Designing an antibody Fv against a bacterial anti-sigma factor antagonist

The target is a bacterial anti-sigma factor antagonist, possibly a single domain of it. The site is mostly helical, with hydrophobic side chains lying alongside several arginines.

Target sequence: MFSMQLEPHGVVRLTGRLDASEADRAIDGLDAITGPVTLDCSNLEYISSAGLSVMLVTHRRLRAAGHALRLTNLQPRVRNVFTYAGLHRVLQIE

Starting Fv: VH: EVKLHQSGAELVNPGASVKISCKAPGYDFRVQLMEWVKQRPGHGLEWIGEILPLLLYKNYNEKFKDKATFTADTSSNTAYMQLSSLTSDDSAVYYCAKMSYRYWGQGTTVTVSS VL: DIELTQSPSSMYASLGERVTITCKASQDVGGYLNWFQQKPGKSPKTLIYHADNLKDGVPSRFSGSGSGQDYSLIISSLEFEDMGIYYCLQESYTPMTFGGGTKLELK

Predicted starting complex, target first:
């Protein structure tokens, strides 16, 4: 189960499991935000390679528009998925 | 049990180009950085650069930006490095690696004839 | 570029000895430091990734420690198959850089 909750100032709170079944919906939801995006990942419990694709595609879109994508509050297990792929050198992870 | 399989050894003339392949089976190929490394005696190991196939993001060590060109074919899970304008300094073993270098290819020896 | 200085450059050790190899970075690399072993004619084999994580299938006599600029690879009790060259590698900043290596030989 996965949900996204838009909050003030371009913050999107991610909850649950972001996998292939949720990826297209997640991209569509993030595409609705035209400014900088901060992902609050405190309740994100799982991310698959399809979920990593969501982050990378959103990063490219925002960067092309001159805006940052920031990921915050990643739980240790989920953070490791990003760093084992080397994405700590590509994405802004705080 | 992810295995990286590189193309075979190359013996080439100065001024030529070679293209080294690195096959990385697995669903995650597109979203993981692939690293390229050069090793020769007396010069240690040198990071050439990396490619992220999904974004076609490429980051080259400045030392190699005019020597190496990265490409990737996501349909075959294969990354490529082309080395151009070869000289004897390019004679080395070249490796691909991924997943925080937990997986290394077997190496591809390039020998540039003198 | 971040320089990684390994010590010693070579050493002899006896079976059963505790071996410590160090890697000093010229800047803080945030724990993104890996250790790998290479035997003649073979590709590198990673032992430790991100400072202290033992790669699956690597014997538990290997361990890593350190943070910031100072890192160590430890072999708690040397075995014959541990002979080879050991390298550190930082993957925090590009260009990623390697230590000069430590050749470990049986006494």
């Amino acid at each position: 189960m996965f949900s996204m909750q838009l909050e003030p100032h371009g913050v999107v709170r991610l909850t649950g499991r972001l996998d292939a079944s949720e990826a297209d919906r997640a991209i569509d939801g993030l595409d609705a935000i035209t400014g900088p995006v901060t992902l609050d990942c405190s309740n994100l419990e799982y991310i698959s390679s399809a979920g990593l694709s969501v982050m990378l595609v959103t990063h490219r879109r925002l960067r092309a528009a001159g805006h940052a994508l920031r990921l915050t509050n990643l739980q240790p297990r989920v953070r490791n998925v990003f760093t084992y792929a080397g994405l700590h050198r590509v994405l802004q992870i705080e | 049990e992810v295995k990286l399989h590189q193309s075979g050894a190359e013996l080439v003339n100065p001024g030529a180009s070679v293209k080294i392949s690195c096959k990385a089976p697995g669903y995650d190929f597109r979203v993981q950085l692939m690293e390229w490394v050069k090793q020769r005696p007396g010069h240690g190991l040198e990071w050439i650069g990396e490619i992220l196939p999904l974004l076609l993001y490429k980051n080259y060590n400045e030392k190699f930006k005019d020597k190496a060109t990265f490409t990737a074919d996501t349909s075959s899970n294969t990354a490529y490095m082309q080395l151009s304008s070869l000289t004897s300094d390019d004679s080395a073993v070249y490796y691909c690696a991924k997943m925080s270098y937990r997986y290394w290819g077997q190496g591809t020896t390039v020998t540039v004839s003198s | 570029d971040i320089e990684l200085t390994q010590s010693p450059s070579s050493m002899y050790a006896s079976l059963g000895e505790r071996v410590t190899i160090t890697c000093k970075a010229s800047q803080d690399v945030g724990g993104y430091l890996n250790w790998f072993q290479q035997k003649p004619g073979k590709s590198p084999k990673t032992l430790i990734y991100h400072a202290d994580n033992l790669k699956d299938g690597v014997p538990s006599r290997f361990s890593g420690s350190g943070s910031g600029q100072d890192y160590s690879l430890i072999i708690s009790s040397l075995e014959f198959e541990d002979m080879g060259i050991y390298y550190c590698l930082q993957e925090s900043y590009t260009p990623m850089t390697f230590g000069g290596g430590t050749k470990l030989e049986l006494k």

Effects on binding are estimated by computer, so neither the structures nor the outcomes are measurements. Binder residues are labelled VH or VL, and unlabelled residues belong to the target. Numbering runs sequentially along each chain. Each design builds on the current lead, initially the starting Fv, and its substitutions carry forward only if it takes over.

1. VH E35D/Y57E and VL Y32F alter, respectively, a salt bridge to R89, a contact with V90 and a ring against T83 and H88. This design is predicted to outperform the starting Fv and becomes the current lead. VH D35 and VL F32 keep their predecessors' contacts, while VH E57 only grazes R60 and V90. These contacts don't explain the gain.

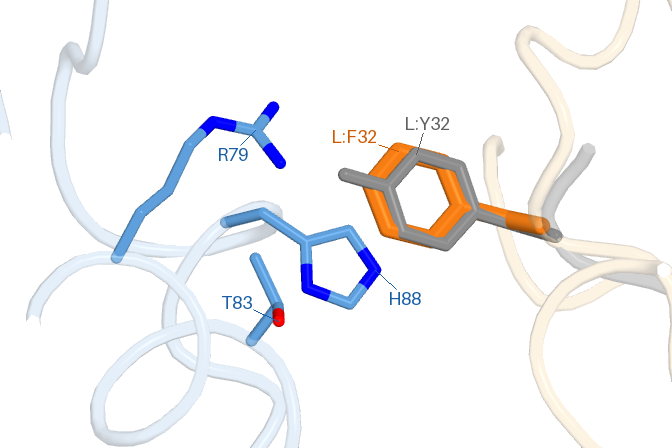
VL Y32F near R79, T83 and H88, with the old side chain gray, the new one orange and target residues blue. These views use one predicted model apiece and draw its polar contacts as dashes; the text goes by what most predictions agree on, which may be fewer bonds.

2. VL E91Y/S92L replaces a glutamate that salt-bridges R89 and a serine that just brushes it. The pair produces a predicted gain in binding and becomes the current lead. VL Y91 keeps the backbone hydrogen bonds to H88 and R89 and now rests against H88, while VL H50 leaves T83 and Y84. The lost salt bridge is probably affordable because two VH acids still engage R89.

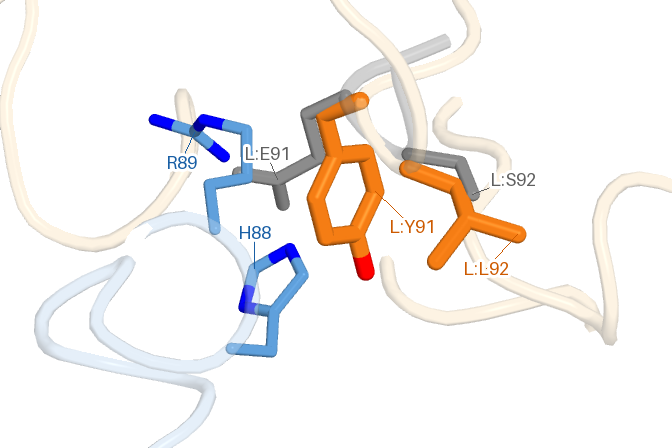
VL E91Y/S92L beside H88 and R89.

3. VH D35S/E57Q/S100L changes two acids, which in the current lead pair with R89 and R63, and a serine hydrogen-bonded to the backbone of T83 and Y84. The model suggests much lower affinity and cannot place the Fv reliably. Lost charge pairing and crowding at VH 100 are both plausible causes.

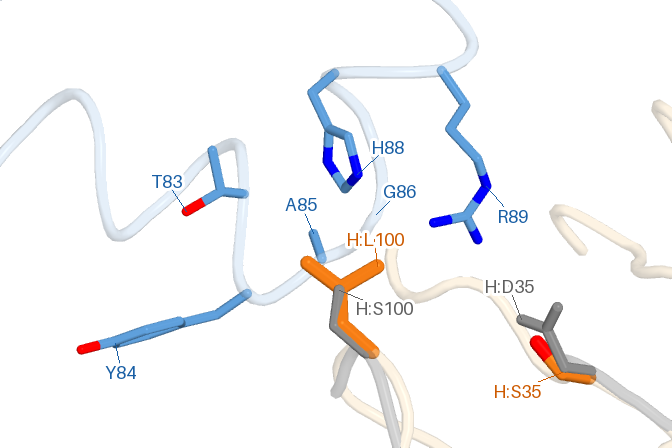
VH D35S/S100L overlaid on the earlier pose, near T83, Y84 and R89.

4. VH V31M and VL F32S/Y49L replace a valine nestled among S49, L52, S53 and L56, and rings covering T83, H88 and Y84. Once they are made, the modelled interaction is severely undermined. VH M31 reaches only S53, VL S32 skims T83, and VL L49 loses Y84. Nearby VH hydrogen bonds to S49 and A85 also go, suggesting a dislodged CDR-H1 on top of lost aromatic packing.

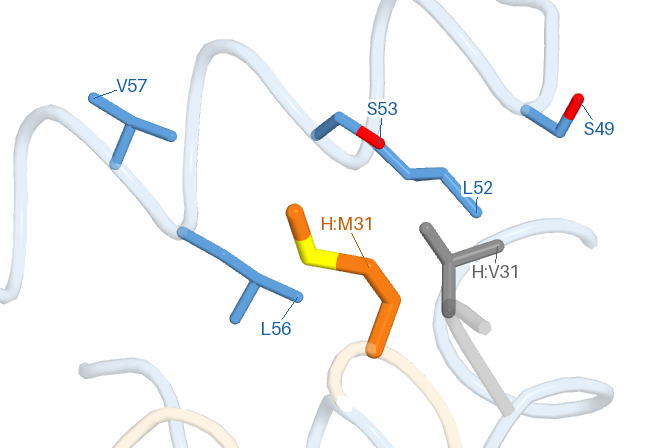
VH V31M among S49, L52, S53 and L56.

5. VH L33P/D35G and VL L92M change a leucine backbone-bonded to A85, an acid paired with R89, and a leucine at the fringe of H88 and R89. This design falls far short of the current lead in predicted binding. Both the A85 bond and that salt bridge disappear, likely because proline has no backbone NH and glycine has no charge.

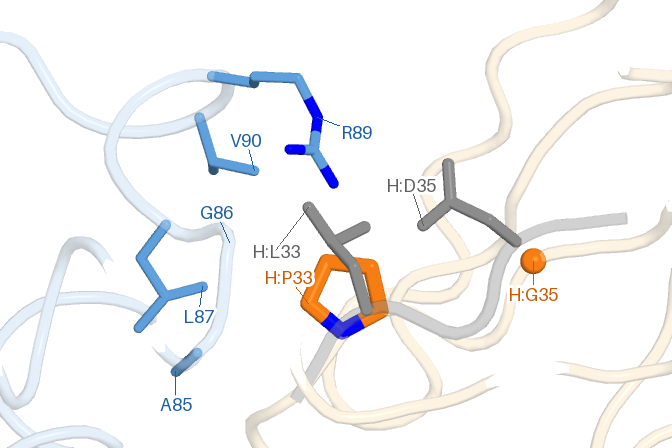
VH L33P/D35G near A85, G86 and R89.

6. VH R30N/L54F swaps an arginine with no stable target contact and a leucine lying on S53 and L56. The result is a large predicted loss in binding. VH F54 keeps both contacts and adds V57, while VH N30 stays unengaged, so the contacts offer no clear explanation.

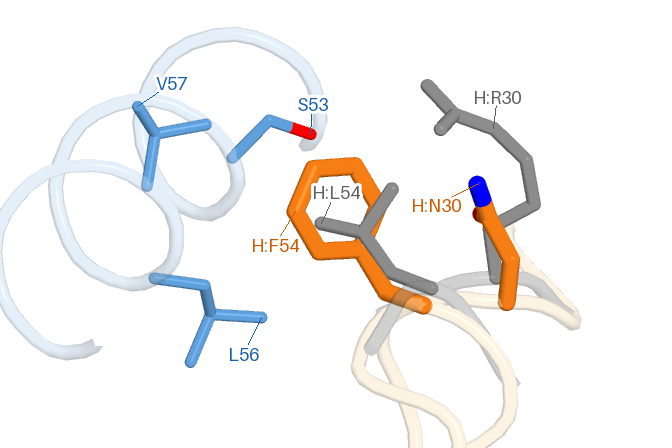
VH R30N/L54F with S53, L56 and V57.

7. VH L55P/S100W and VL Y49F alter a leucine against L56 and R60, the serine bonded to T83 and Y84, and a ring on Y84. Computed affinity ends up far lower, with no dependable pose. Proline may distort CDR-H2, and tryptophan may not fit so close to the target backbone.

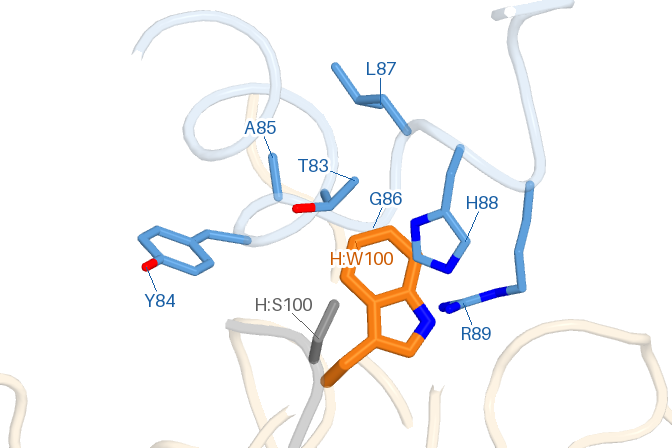
VH S100W superimposed on the earlier pose, beside T83, Y84 and A85.

8. VH D28A/L54N/R102H changes a hydrogen-bond partner of S49, the leucine on S53 and L56, and an arginine grazing Y84. The modelled interaction is greatly weakened. VH N54 hydrogen-bonds to R60 instead, VH A28 and VH H102 make no lasting contact, and CDR-H3 loses contacts with Y84. The new polar bonds apparently cannot repay these losses.

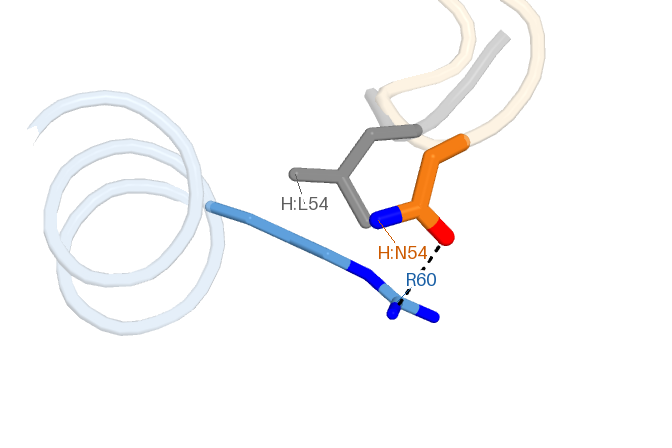
VH L54N beside R60, with the old binder overlaid on the new pose.

9. VH L33S/M99V/R102I replaces the leucine spanning A85, G86 and V90, a methionine on Y84, and the arginine at its edge. This design is predicted to underperform the current lead by a wide margin. VH S33 holds only the A85 bond, and VH V99 still meets Y84. The pose shifts and VH D35 loses R89, perhaps because the smaller side chains no longer brace the Fv.

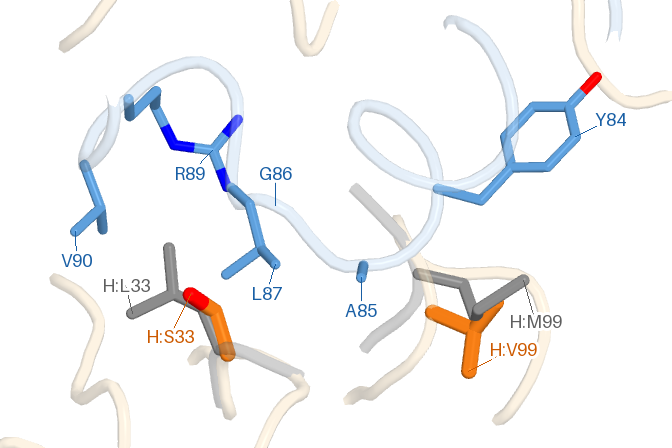
VH L33S/M99V near Y84, A85, G86 and V90.

10. VH R30S/V31I/L55I changes the unengaged arginine and two aliphatic residues on the helix around L56. Together they produce a predicted loss in binding. Both isoleucines keep the earlier contacts, leaving the cause unclear; subtle shape differences or an indirect role for VH R30 are possible.

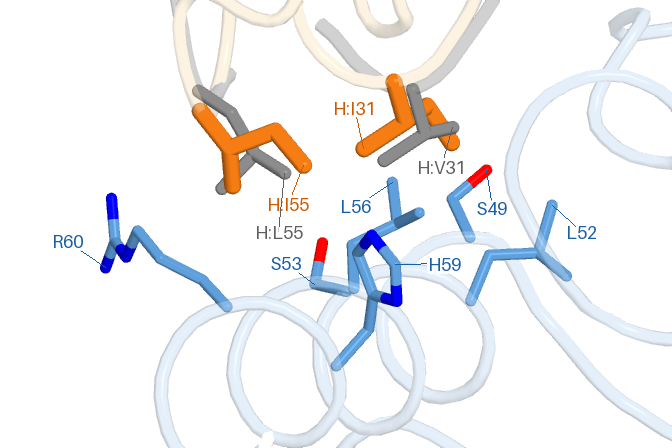
VH V31I/L55I along S49, L52, S53, L56 and R60.

11. VH L33E/E57G/S100G replaces the leucine over G86 and V90, the partner of R63, and the serine bonded to T83 and Y84. The model puts affinity far lower and finds no convincing arrangement. Burying a charge at VH 33 could be costly, and two glycines may loosen the loops.

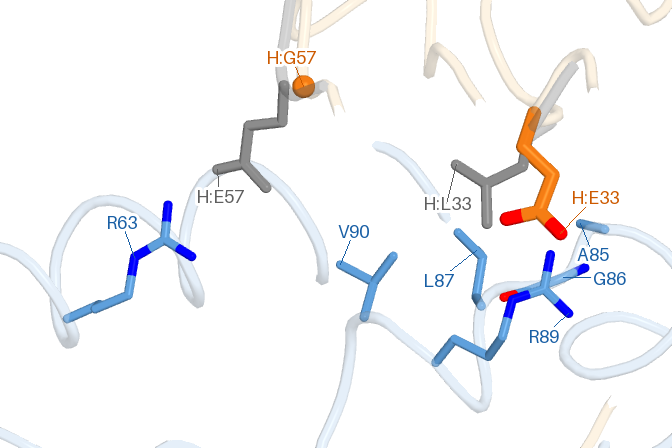
VH L33E/E57G placed on the earlier pose, near R63, G86 and V90.

12. VL F32H/M96Y changes the ring against T83 and H88 and a methionine against R89. With both in place, the predicted interaction is much weaker. VL H32 hydrogen-bonds to H88 and VL Y96 to R89, but VL Y91 loses its H88 packing and its backbone bond to R89. The new bonds seem to displace more useful contacts.

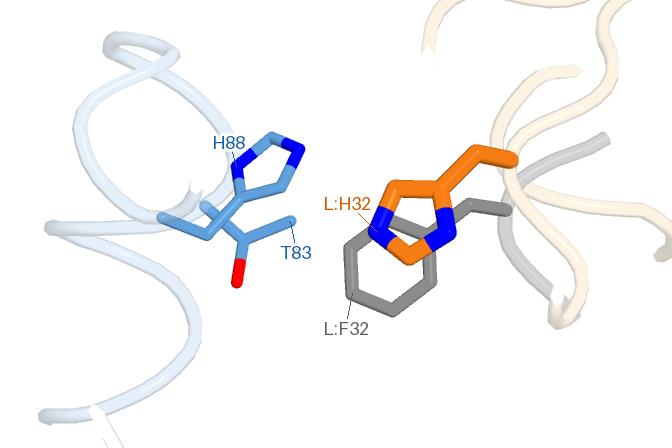
VL F32H beside T83 and H88.

13. VH L33N and VL Y49N put asparagines in place of the leucine over G86 and V90 and the tyrosine on Y84. This design trails the current lead badly in predicted binding, and its pose is uncertain. Small polar side chains probably cover these surfaces poorly.

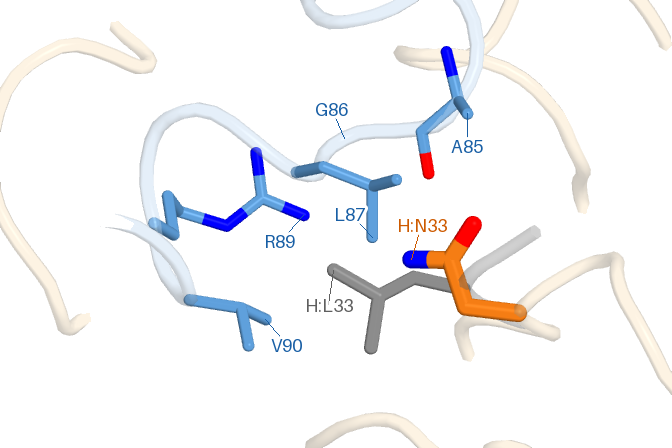
VH L33N overlaid on the earlier pose, near A85, G86 and V90.

14. VH D35P/L54F and VL F32Y alter a salt bridge to R89, the leucine on S53 and L56, and the ring on T83 and H88. They produce a computed loss in binding. VL Y32 keeps its contacts and VH F54 adds V57, but the salt bridge and the VH D28 bond to S49 vanish, plausibly explaining the drop. It is milder than in design 6, so VH L54F may not explain that result alone.

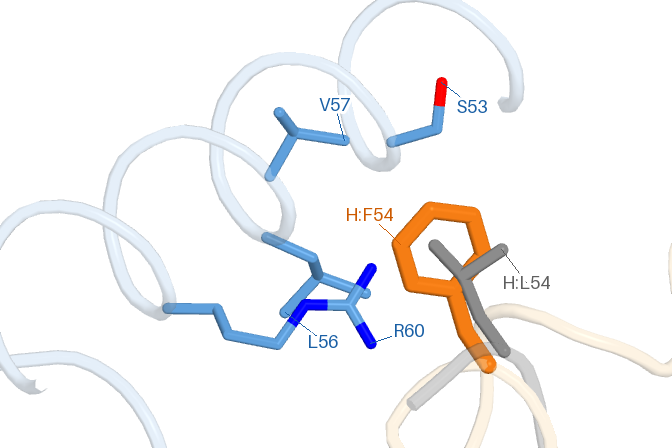
VH L54F near S53, L56, V57 and R60.

15. VH R30K/L52F and VL L92F change the unengaged arginine, a leucine tucked among L56, L87 and V90, and one brushing H88 and R89. Modelled affinity drops sharply, and no trustworthy pose emerges. Phenylalanine may overfill the space at VH 52, though that substitution isn't tested alone.

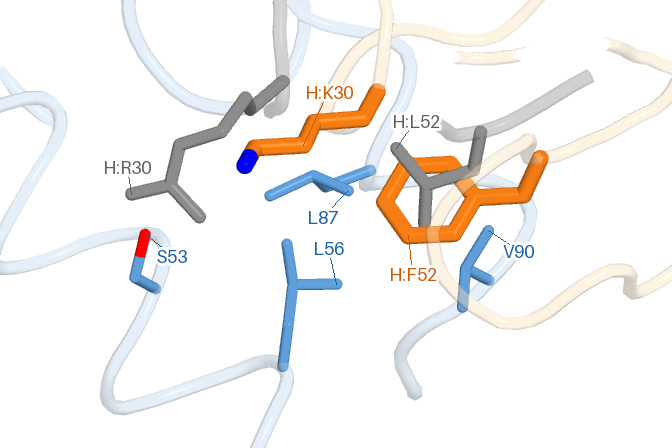
VH R30K/L52F with S53, L56, L87 and V90.

16. VH R102I and VL G30E/M96L replace the arginine grazing Y84, a glycine without a stable contact, and the methionine on R89. Once they are made, the predicted interaction is strengthened, and this becomes the current lead. VL L96 still lies against R89, while the other two have no persistent contact. A more negative Fv may suit this arginine-rich site, but the contacts don't settle it.

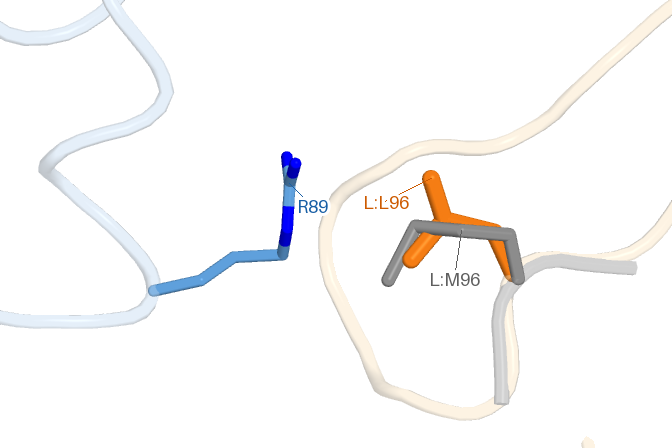
VL M96L beside R89.

Design 16 is the best overall, with far better predicted binding than the start. It carries VH E35D/Y57E/R102I and VL G30E/Y32F/E91Y/S92L/M96L.

Final Fv: VH: EVKLHQSGAELVNPGASVKISCKAPGYDFRVQLMDWVKQRPGHGLEWIGEILPLLLEKNYNEKFKDKATFTADTSSNTAYMQLSSLTSDDSAVYYCAKMSYIYWGQGTTVTVSS VL: DIELTQSPSSMYASLGERVTITCKASQDVEGFLNWFQQKPGKSPKTLIYHADNLKDGVPSRFSGSGSGQDYSLIISSLEFEDMGIYYCLQYLYTPLTFGGGTKLELK

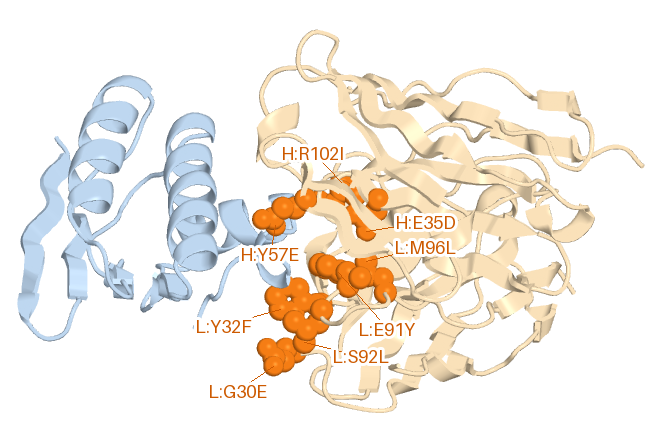
The final complex, with the target pale blue, the binder pale orange and side chains that differ from the start as orange spheres.

The predictions favor aliphatic side chains on the patch around L56 and V90: valine at VH 31 and leucines at VH 33, 52, 54 and 55, with VH 33 also backbone-bonded to A85. They favor acids at VH 35 and 50 for R89, VH 57 for R63 and VH 28 for S49. Around T83, Y84 and H88, the preferred set is aromatics at VL 32, 49 and 91, methionine at VH 99 and a small hydrogen-bonding serine at VH 100, with leucine at VL 96 against R89.

They argue against prolines at contact positions, extra bulk at VH 31, 52, 54 or 100, removing the VH acids, and trading hydrophobic packing for polar groups, even when new hydrogen bonds form. Since every design changes several residues, each single-position preference remains an inference.